A helical minibinder against a BRCT domain-containing protein from Metamycoplasma equirhinis

The starting design is a 67-residue, three-helix minibinder that rests its first two helices on the target, a BRCT domain-containing protein from Metamycoplasma equirhinis, possibly represented here by a single domain.

Target sequence: MYKHKEELEKISNMGKKFIEKLLNNIEEVKNISFHKTLYSLGIKHIGIRASKLISKEVNSFKELINYDSNQFINIVDIGPKSVESLITYLEKNKEFLFYLDEYLNYEQKENKTNKLENLIFVITGTLSKPRNYFEKDIENNGGKISNSVSKKTSYLLCGENPGSKLIEAQKYNIKVIDKNEFKKFLEK

Starting design: DEEEEEEEQLDQLIDRLARMIKRFPPSEAIRIIFKAYQQFKENGKDYEQMVEYLDQLEEELEERERQ

Co-folded model of the target and the binder:
Amino acid sequence: MYKHKEELEKISNMGKKFIEKLLNNIEEVKNISFHKTLYSLGIKHIGIRASKLISKEVNSFKELINYDSNQFINIVDIGPKSVESLITYLEKNKEFLFYLDEYLNYEQKENKTNKLENLIFVITGTLSKPRNYFEKDIENNGGKISNSVSKKTSYLLCGENPGSKLIEAQKYNIKVIDKNEFKKFLEK
Amino acid sequence: DEEEEEEEQLDQLIDRLARMIKRFPPSEAIRIIFKAYQQFKENGKDYEQMVEYLDQLEEELEERERQ
Repeated sequence: MYKHKEELEKISNMGKKFIEKLLNNIEEVKNISFHKTLYSLGIKHIGIRASKLISKEVNSFKELINYDSNQFINIVDIGPKSVESLITYLEKNKEFLFYLDEYLNYEQKENKTNKLENLIFVITGTLSKPRNYFEKDIENNGGKISNSVSKKTSYLLCGENPGSKLIEAQKYNIKVIDKNEFKKFLEK
Repeated sequence: DEEEEEEEQLDQLIDRLARMIKRFPPSEAIRIIFKAYQQFKENGKDYEQMVEYLDQLEEELEERERQ
């Protein structure tokens, strides 16, 4: 712990020089995606899956630090221990994290897989998150979205108050899933 | 003077670390930089622990390269 404002300022200047020189000498690190950067820090209870989920909501440590702690609960499958570890790390290491934001060019990589390849989804009703959130997950994993139910529809992703699309899905014997069942497709 | 000598010692440690970090995968590089930064912040101008950390890193690299 630093004892004096003058001593803290001197150490901060040397710390900036330290980080700047190291990061400028390691070109490969400068282009790692934000989620890989977050994972590489080794934050207790924050693995690669949590890192990817967090990076869907923010693209930098500055944004992450400004992210309200109550909002972390809305990030799927990040439990209270993980949230506590993350918040503690962010508060303790803010200066270092801001240096990372300043000197790294987070590579924008689409997190595409083929887990939902050849599957066609129709979304209906009110879901716990905006419809665009689920649409993006489907497309990023190789799936397709249709606005209407047909014999080619693989699944109806059904929220509350689903209306006529549920009836059409039942007519064509289309399997109806909720958000929890959809999430299981992405975990496979 | 005394401040200039301390800056030169820090520069030598940073150069040594930078050369070693390039030999690690990028995912490990950030963690190594963080640990080195923490050693610097905790110990200030007492570089003995930083030197020990760098020695450990060099030994790890030599072990990896034997495989």

In the binder's first helix, Glu7, Asp11 and Asp15 form salt bridges along the target's Lys17 and Lys21, while Ile14 lies on the target's Phe18, Lys21 and Leu22. The second helix presents Ile30, Ile33, Phe34 and Tyr37 to a largely hydrophobic surface around the target's Phe96. All structures here are computed, and every change in binding is a prediction drawn from them, with nothing measured. Each step makes replacements in the binder's best version so far, the incumbent.

The first step pairs p.Arg31Asn with p.Phe34Gln, and predicted affinity comes out ahead of the starting design's. In the binder's second helix, Arg31 hydrogen-bonded to the backbone of the target's Ser40; Asn31 bonds to it backbone to backbone and also packs against the target's Leu41. Phe34 lay on the target's Tyr89, Asn93 and Phe96, whereas Gln34 keeps Phe96 and hydrogen-bonds to Asn93. An amide plausibly suits this partly polar spot, though either replacement could be responsible. Both are carried forward.

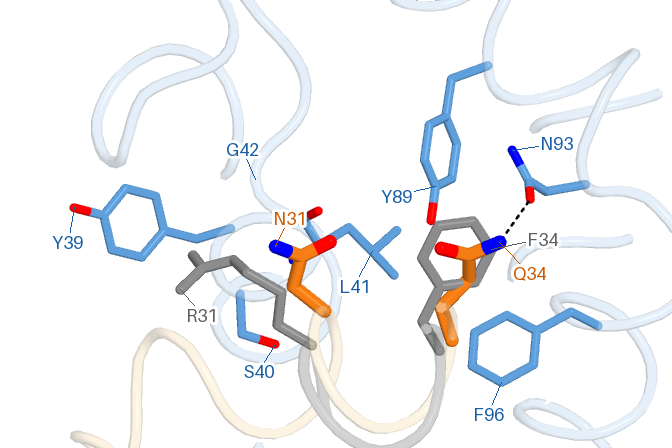
The replacements p.Arg31Asn and p.Phe34Gln, old side chains in gray and new in orange, with the target's Ser40, Leu41, Asn93 and Phe96 in blue. The close-ups each come from a single predicted structure, whose polar contacts are dashed; some don't hold up in repeat predictions, and the text doesn't count them.

Swapped into the incumbent, p.Asp11Glu and p.Tyr37Leu impair predicted binding. Glu11 retains the salt bridge to the target's Lys21, so suspicion falls on position 37. The tyrosine packs on the target's Gly15, Phe18, Ile19, Phe96 and Tyr99 and hydrogen-bonds to its Glu95. Leucine, shorter and without a hydroxyl, loses Gly15 and the hydrogen bond. The incumbent stays.

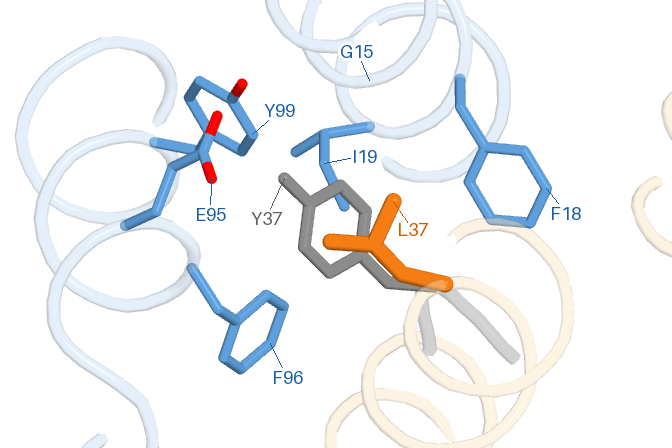
The p.Tyr37Leu site among the target's Gly15, Phe18, Ile19, Glu95, Phe96 and Tyr99.

Under p.Ile30Met, modelled binding is improved. Near the start of the second helix, isoleucine touched the target's Val29, Ser40, Leu41 and Phe96. Methionine gives up Phe96, keeps the others and reaches the target's Thr37, Leu100 and Leu104. A longer, flexible chain seems to fill this hydrophobic recess better than a branched one. Met30 joins the incumbent.

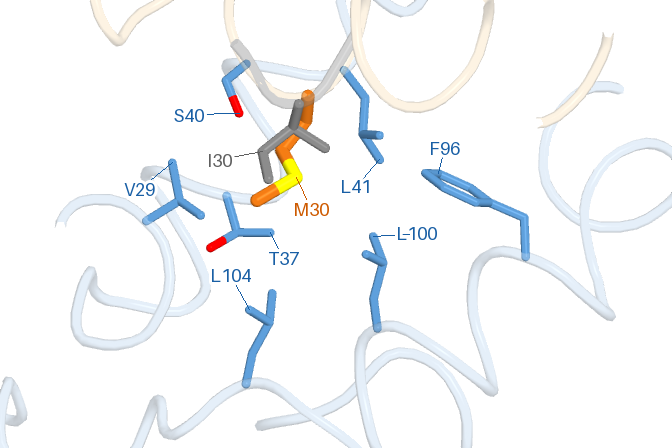
The p.Ile30Met site with the target's Val29, Thr37, Leu41, Leu100 and Leu104.

After p.Ser27Ala and p.Met50Leu, predicted affinity is lower. Ser27, in the loop after the binder's first helix, sits against the target's Tyr39, while alanine only grazes the target's Ser40. Met50, in the third helix, reaches the target's Phe18, which leucine scarcely does. Either loss could matter, and neither replacement is kept.

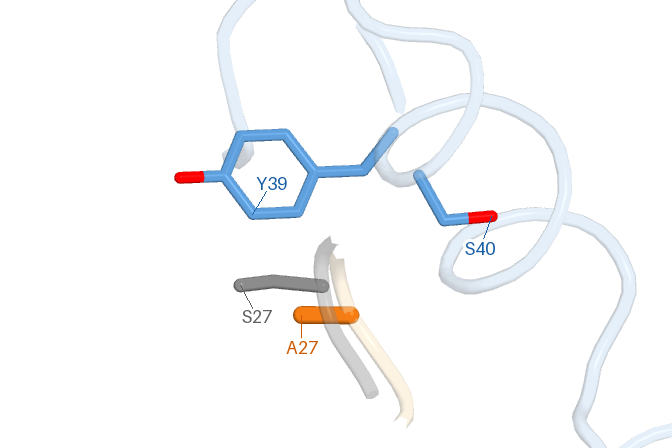
The p.Ser27Ala site beside the target's Tyr39 and Ser40.

Where p.Ile21Val and p.Lys22Arg are made, computed affinity climbs. Both lie late in the first helix. Valine still touches the target's Ile26 but releases its Leu22. The binder's Lys22 bonded to the backbone of the target's Asn25 and touched Ile26; arginine instead lies against the target's Glu28 and forms a salt bridge with it. That charge pair is the likelier explanation, although it is not tested alone. Both replacements enter the incumbent.

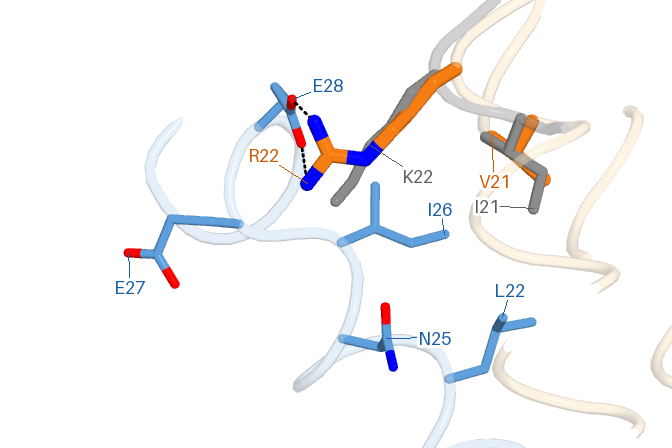
The p.Ile21Val and p.Lys22Arg sites with the target's Leu22, Asn25, Ile26 and Glu28.

The sequence containing p.Leu13Ala and p.Arg64Glu is predicted to bind far more loosely. Neither position, in the first and third helices respectively, has a steady target contact before or after, so direct contacts do not explain this. The pair may disturb the binder's own fold, and it is dropped.

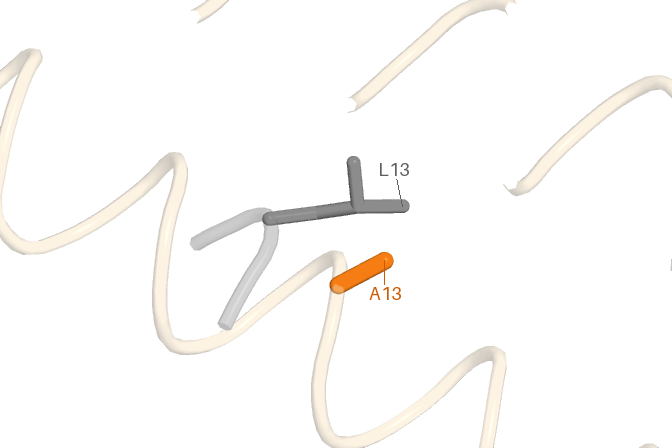
The p.Leu13Ala site, with no target residue near enough to draw.

Set against the incumbent, the variant with p.Ile14Gln and p.Glu28Ile comes out far behind in predicted affinity. The binder's Ile14 covers the target's Phe18, Lys21, Leu22 and Asn25, but glutamine keeps only Phe18 and Lys21, and the binder's Glu7 loses its salt bridges. Loop position 28 merely gives up a faint touch on the target's Ser40. A polar amide on a hydrophobic patch is the more plausible cause. Neither is retained.

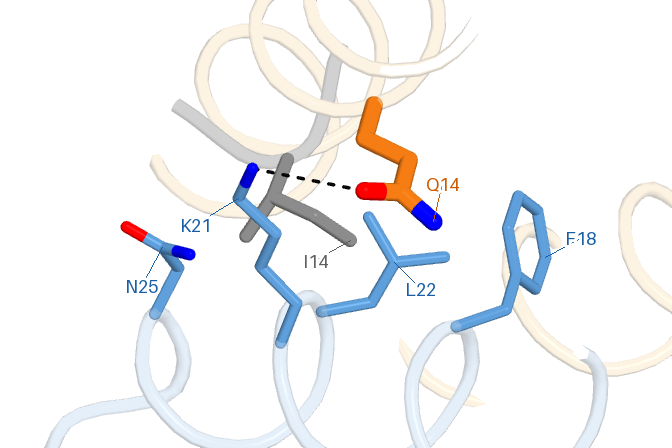
The p.Ile14Gln site against the target's Phe18, Lys21, Leu22 and Asn25.

Introduced together, p.Ile14Val and p.Ser27Val greatly impair modelled binding. Val14 loses only the target's Asn25. Val27 adds the target's Lys36 and Ser40 to the existing Tyr39 contact, yet the binder's Arg22 loses its salt bridge and Met30 its backbone hydrogen bond to Ser40. The bulkier loop residue may shift its neighbours. The incumbent is unchanged.

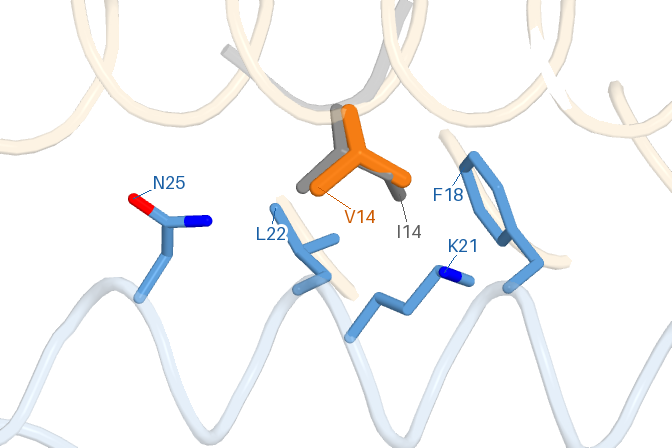
The p.Ile14Val site with the target's Phe18, Lys21, Leu22 and Asn25.

With p.Glu28Ser and p.Lys41Met, predicted binding is about preserved. Ser28 brushes the target's Ser40 much as the glutamate did. In the second helix, Met41 trades the lysine's salt bridge with the target's Glu95 for packing on its Ile11 and Gly15. The exchange may roughly balance, and the incumbent stands.

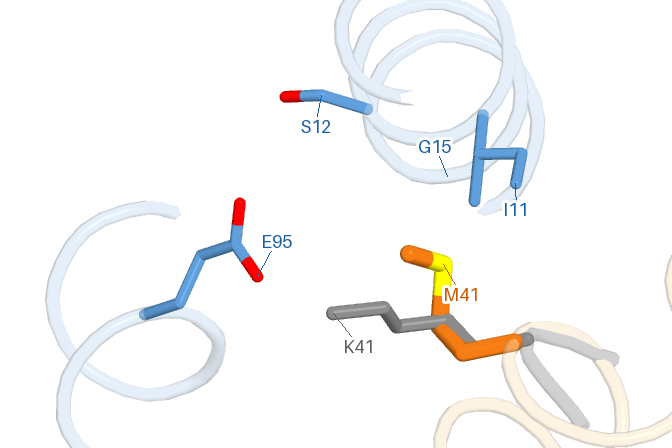
The p.Lys41Met site near the target's Ile11, Gly15 and Glu95.

After p.Leu10Gln, computed affinity is lower. This first-helix leucine lies against the target's Lys17 and Lys21, whereas glutamine makes only glancing contacts, and the binder's Glu7 loses its bridge to Lys17. Lysine has a long hydrocarbon stem, which probably favors a nonpolar neighbour. Leu10 stays.

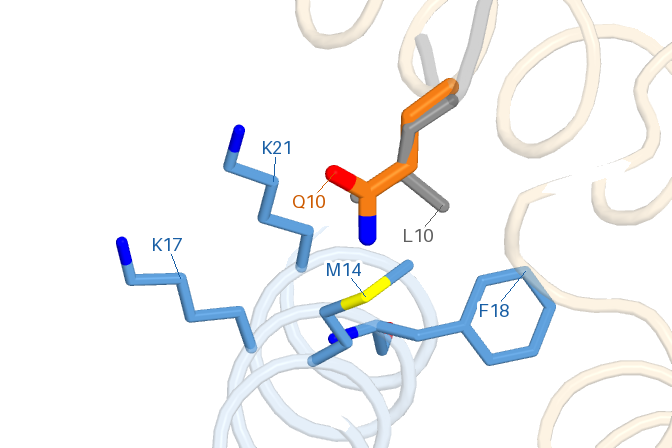
The p.Leu10Gln site with the target's Met14, Lys17, Phe18 and Lys21.

Where p.Glu5Ile and p.Ile14Val are made, predicted affinity slips. Glu5, early in the first helix, has no steady target contact, and isoleucine hardly reaches the target's Met14. Val14 again loses the target's Asn25, and farther along the binder's Arg22 salt bridge disappears. The contacts do not settle which replacement is responsible, and both are set aside.

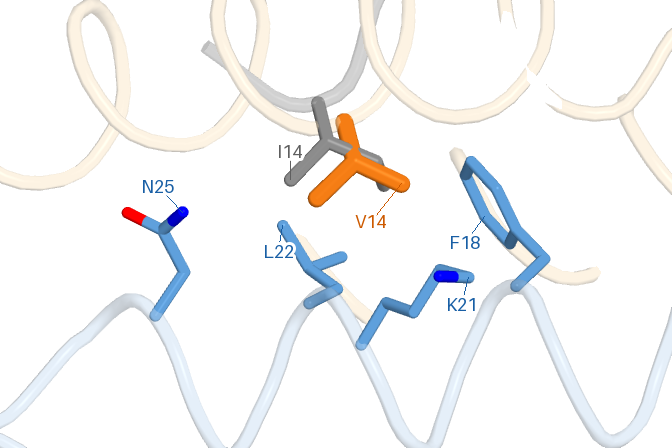
The p.Ile14Val site facing the target's Phe18, Lys21, Leu22 and Asn25.

The sequence containing p.Asp11Ser and p.Tyr37Lys is expected to bind far more loosely. It has no reliable docked position, so its contacts cannot be read. Serine cannot make Asp11's salt bridge with the target's Lys21, and lysine would put a charge where Tyr37 meets hydrophobic side chains. Either could be costly, and the pair is discarded.

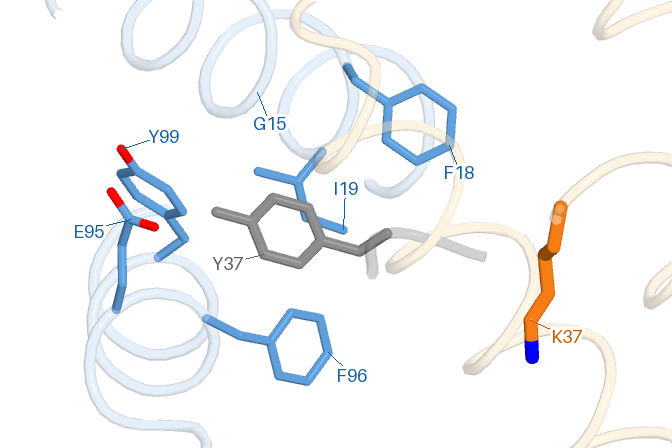
The p.Tyr37Lys variant laid onto the incumbent's pose, with the target's Phe18, Ile19, Glu95, Phe96 and Tyr99.

The predicted affinity of p.Ile14Val alone comes out about even with the incumbent's. Valine keeps the target's Phe18, Lys21 and Leu22, so the lost Asn25 contact appears dispensable. The earlier declines therefore probably arose from p.Ser27Val and p.Glu5Ile, alone or in combination with Val14. The incumbent keeps Ile14.

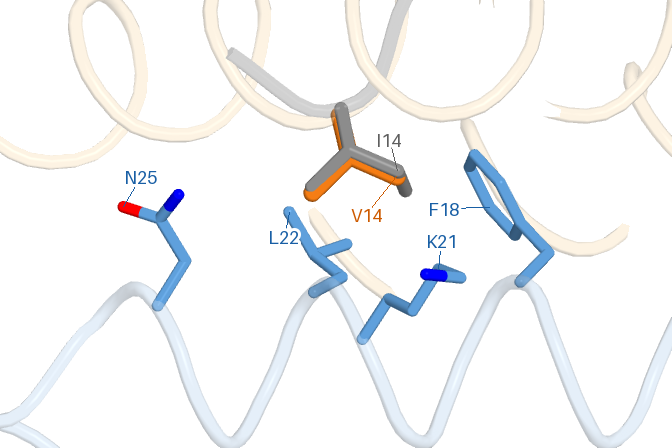
The lone p.Ile14Val replacement with the target's Phe18, Lys21, Leu22 and Asn25.

Swapped into the incumbent, p.Leu10Glu and p.Asn31Met sharply impair predicted binding. Despite its complementary charge, Glu10 only skims the target's Met14 and Lys17, losing the leucine's packing much as glutamine did. Met31 still touches the target's Leu41 but lacks Asn31's hydrogen bonds to the Ser40 and Leu41 backbone. Both losses may contribute, and neither replacement is adopted.

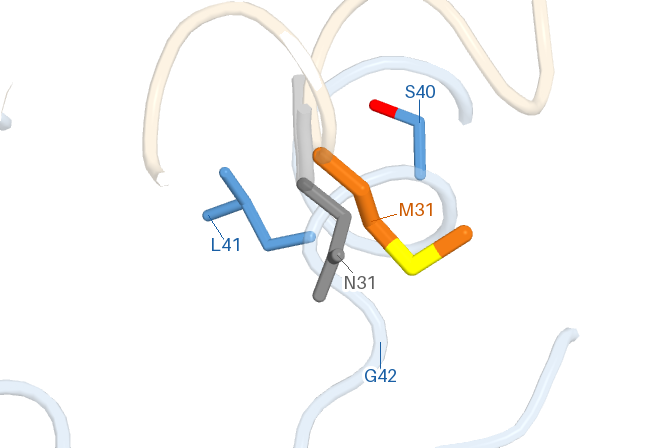
The p.Asn31Met site beside the target's Ser40, Leu41 and Gly42.

Under p.Gln34Tyr, modelled binding is impaired. Tyrosine keeps the hydrogen bond to the target's Asn93 and the contact with its Phe96, and adds packing on Asn93, so local contacts offer no explanation. The binder's Asn31 does lose its bond to the target's Leu41 backbone, suggesting that the ring nudges the helix. Gln34 remains.

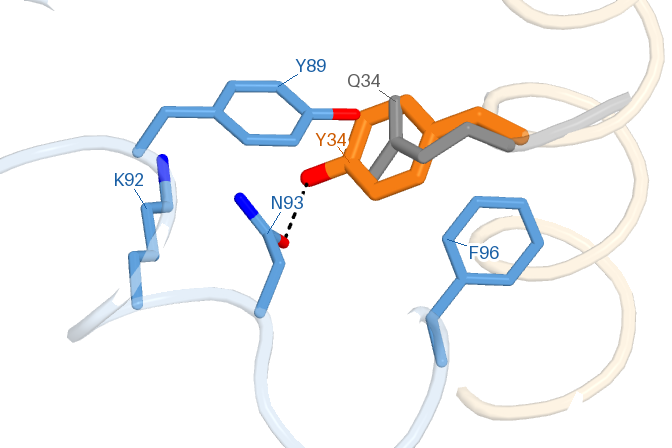
The p.Gln34Tyr site with the target's Tyr89, Lys92, Asn93 and Phe96.

After p.Lys45Asp, predicted affinity is lower. Lys45, in the loop after the binder's second helix, sits near the like charge of the target's Lys10 but also packs on its Met14. The short aspartate hardly reaches either and forms no salt bridge, so the lost packing apparently outweighs any relief from repulsion. Lys45 is kept.

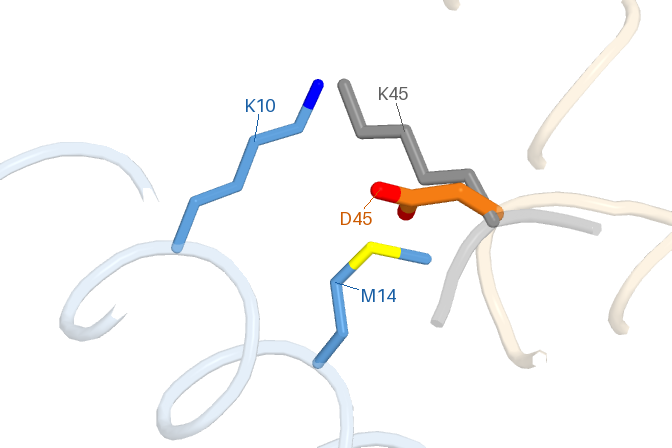
The p.Lys45Asp site with the target's Lys10 and Met14.

The best design overall carries p.Ile21Val, p.Lys22Arg, p.Ile30Met, p.Arg31Asn and p.Phe34Gln. It has a confidently modelled interface and is predicted to bind far better than the start.

Final design: DEEEEEEEQLDQLIDRLARMVRRFPPSEAMNIIQKAYQQFKENGKDYEQMVEYLDQLEEELEERERQ

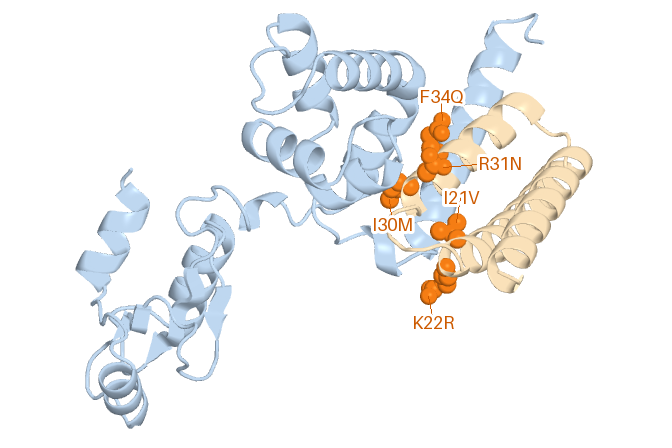
The final complex, target in pale blue and binder in pale orange, with side chains that differ from the start as orange spheres.

The predictions favor a binder that covers the target's hydrophobic surface and places polar partners around it. The clearest preferences, from single replacements, are methionine at 30 reaching the target's Leu100 and Leu104, leucine at 10 against its lysines, glutamine over tyrosine at 34, and lysine over aspartate at 45. Position 14 accepts isoleucine or valine over the target's Phe18 and Leu22. Paired replacements point, less firmly, to tyrosine at 37, asparagine at 31 for the target's backbone, arginine at 22 for its Glu28, and serine at 27. The final model also retains the binder's Glu7 and Asp11 opposite the target's lysines, and Ile33 against its Phe96. The predictions argue against polar residues at 10 or 14, a shorter or charged residue at 37, valine at 27, and assuming that positions away from the interface are free to change.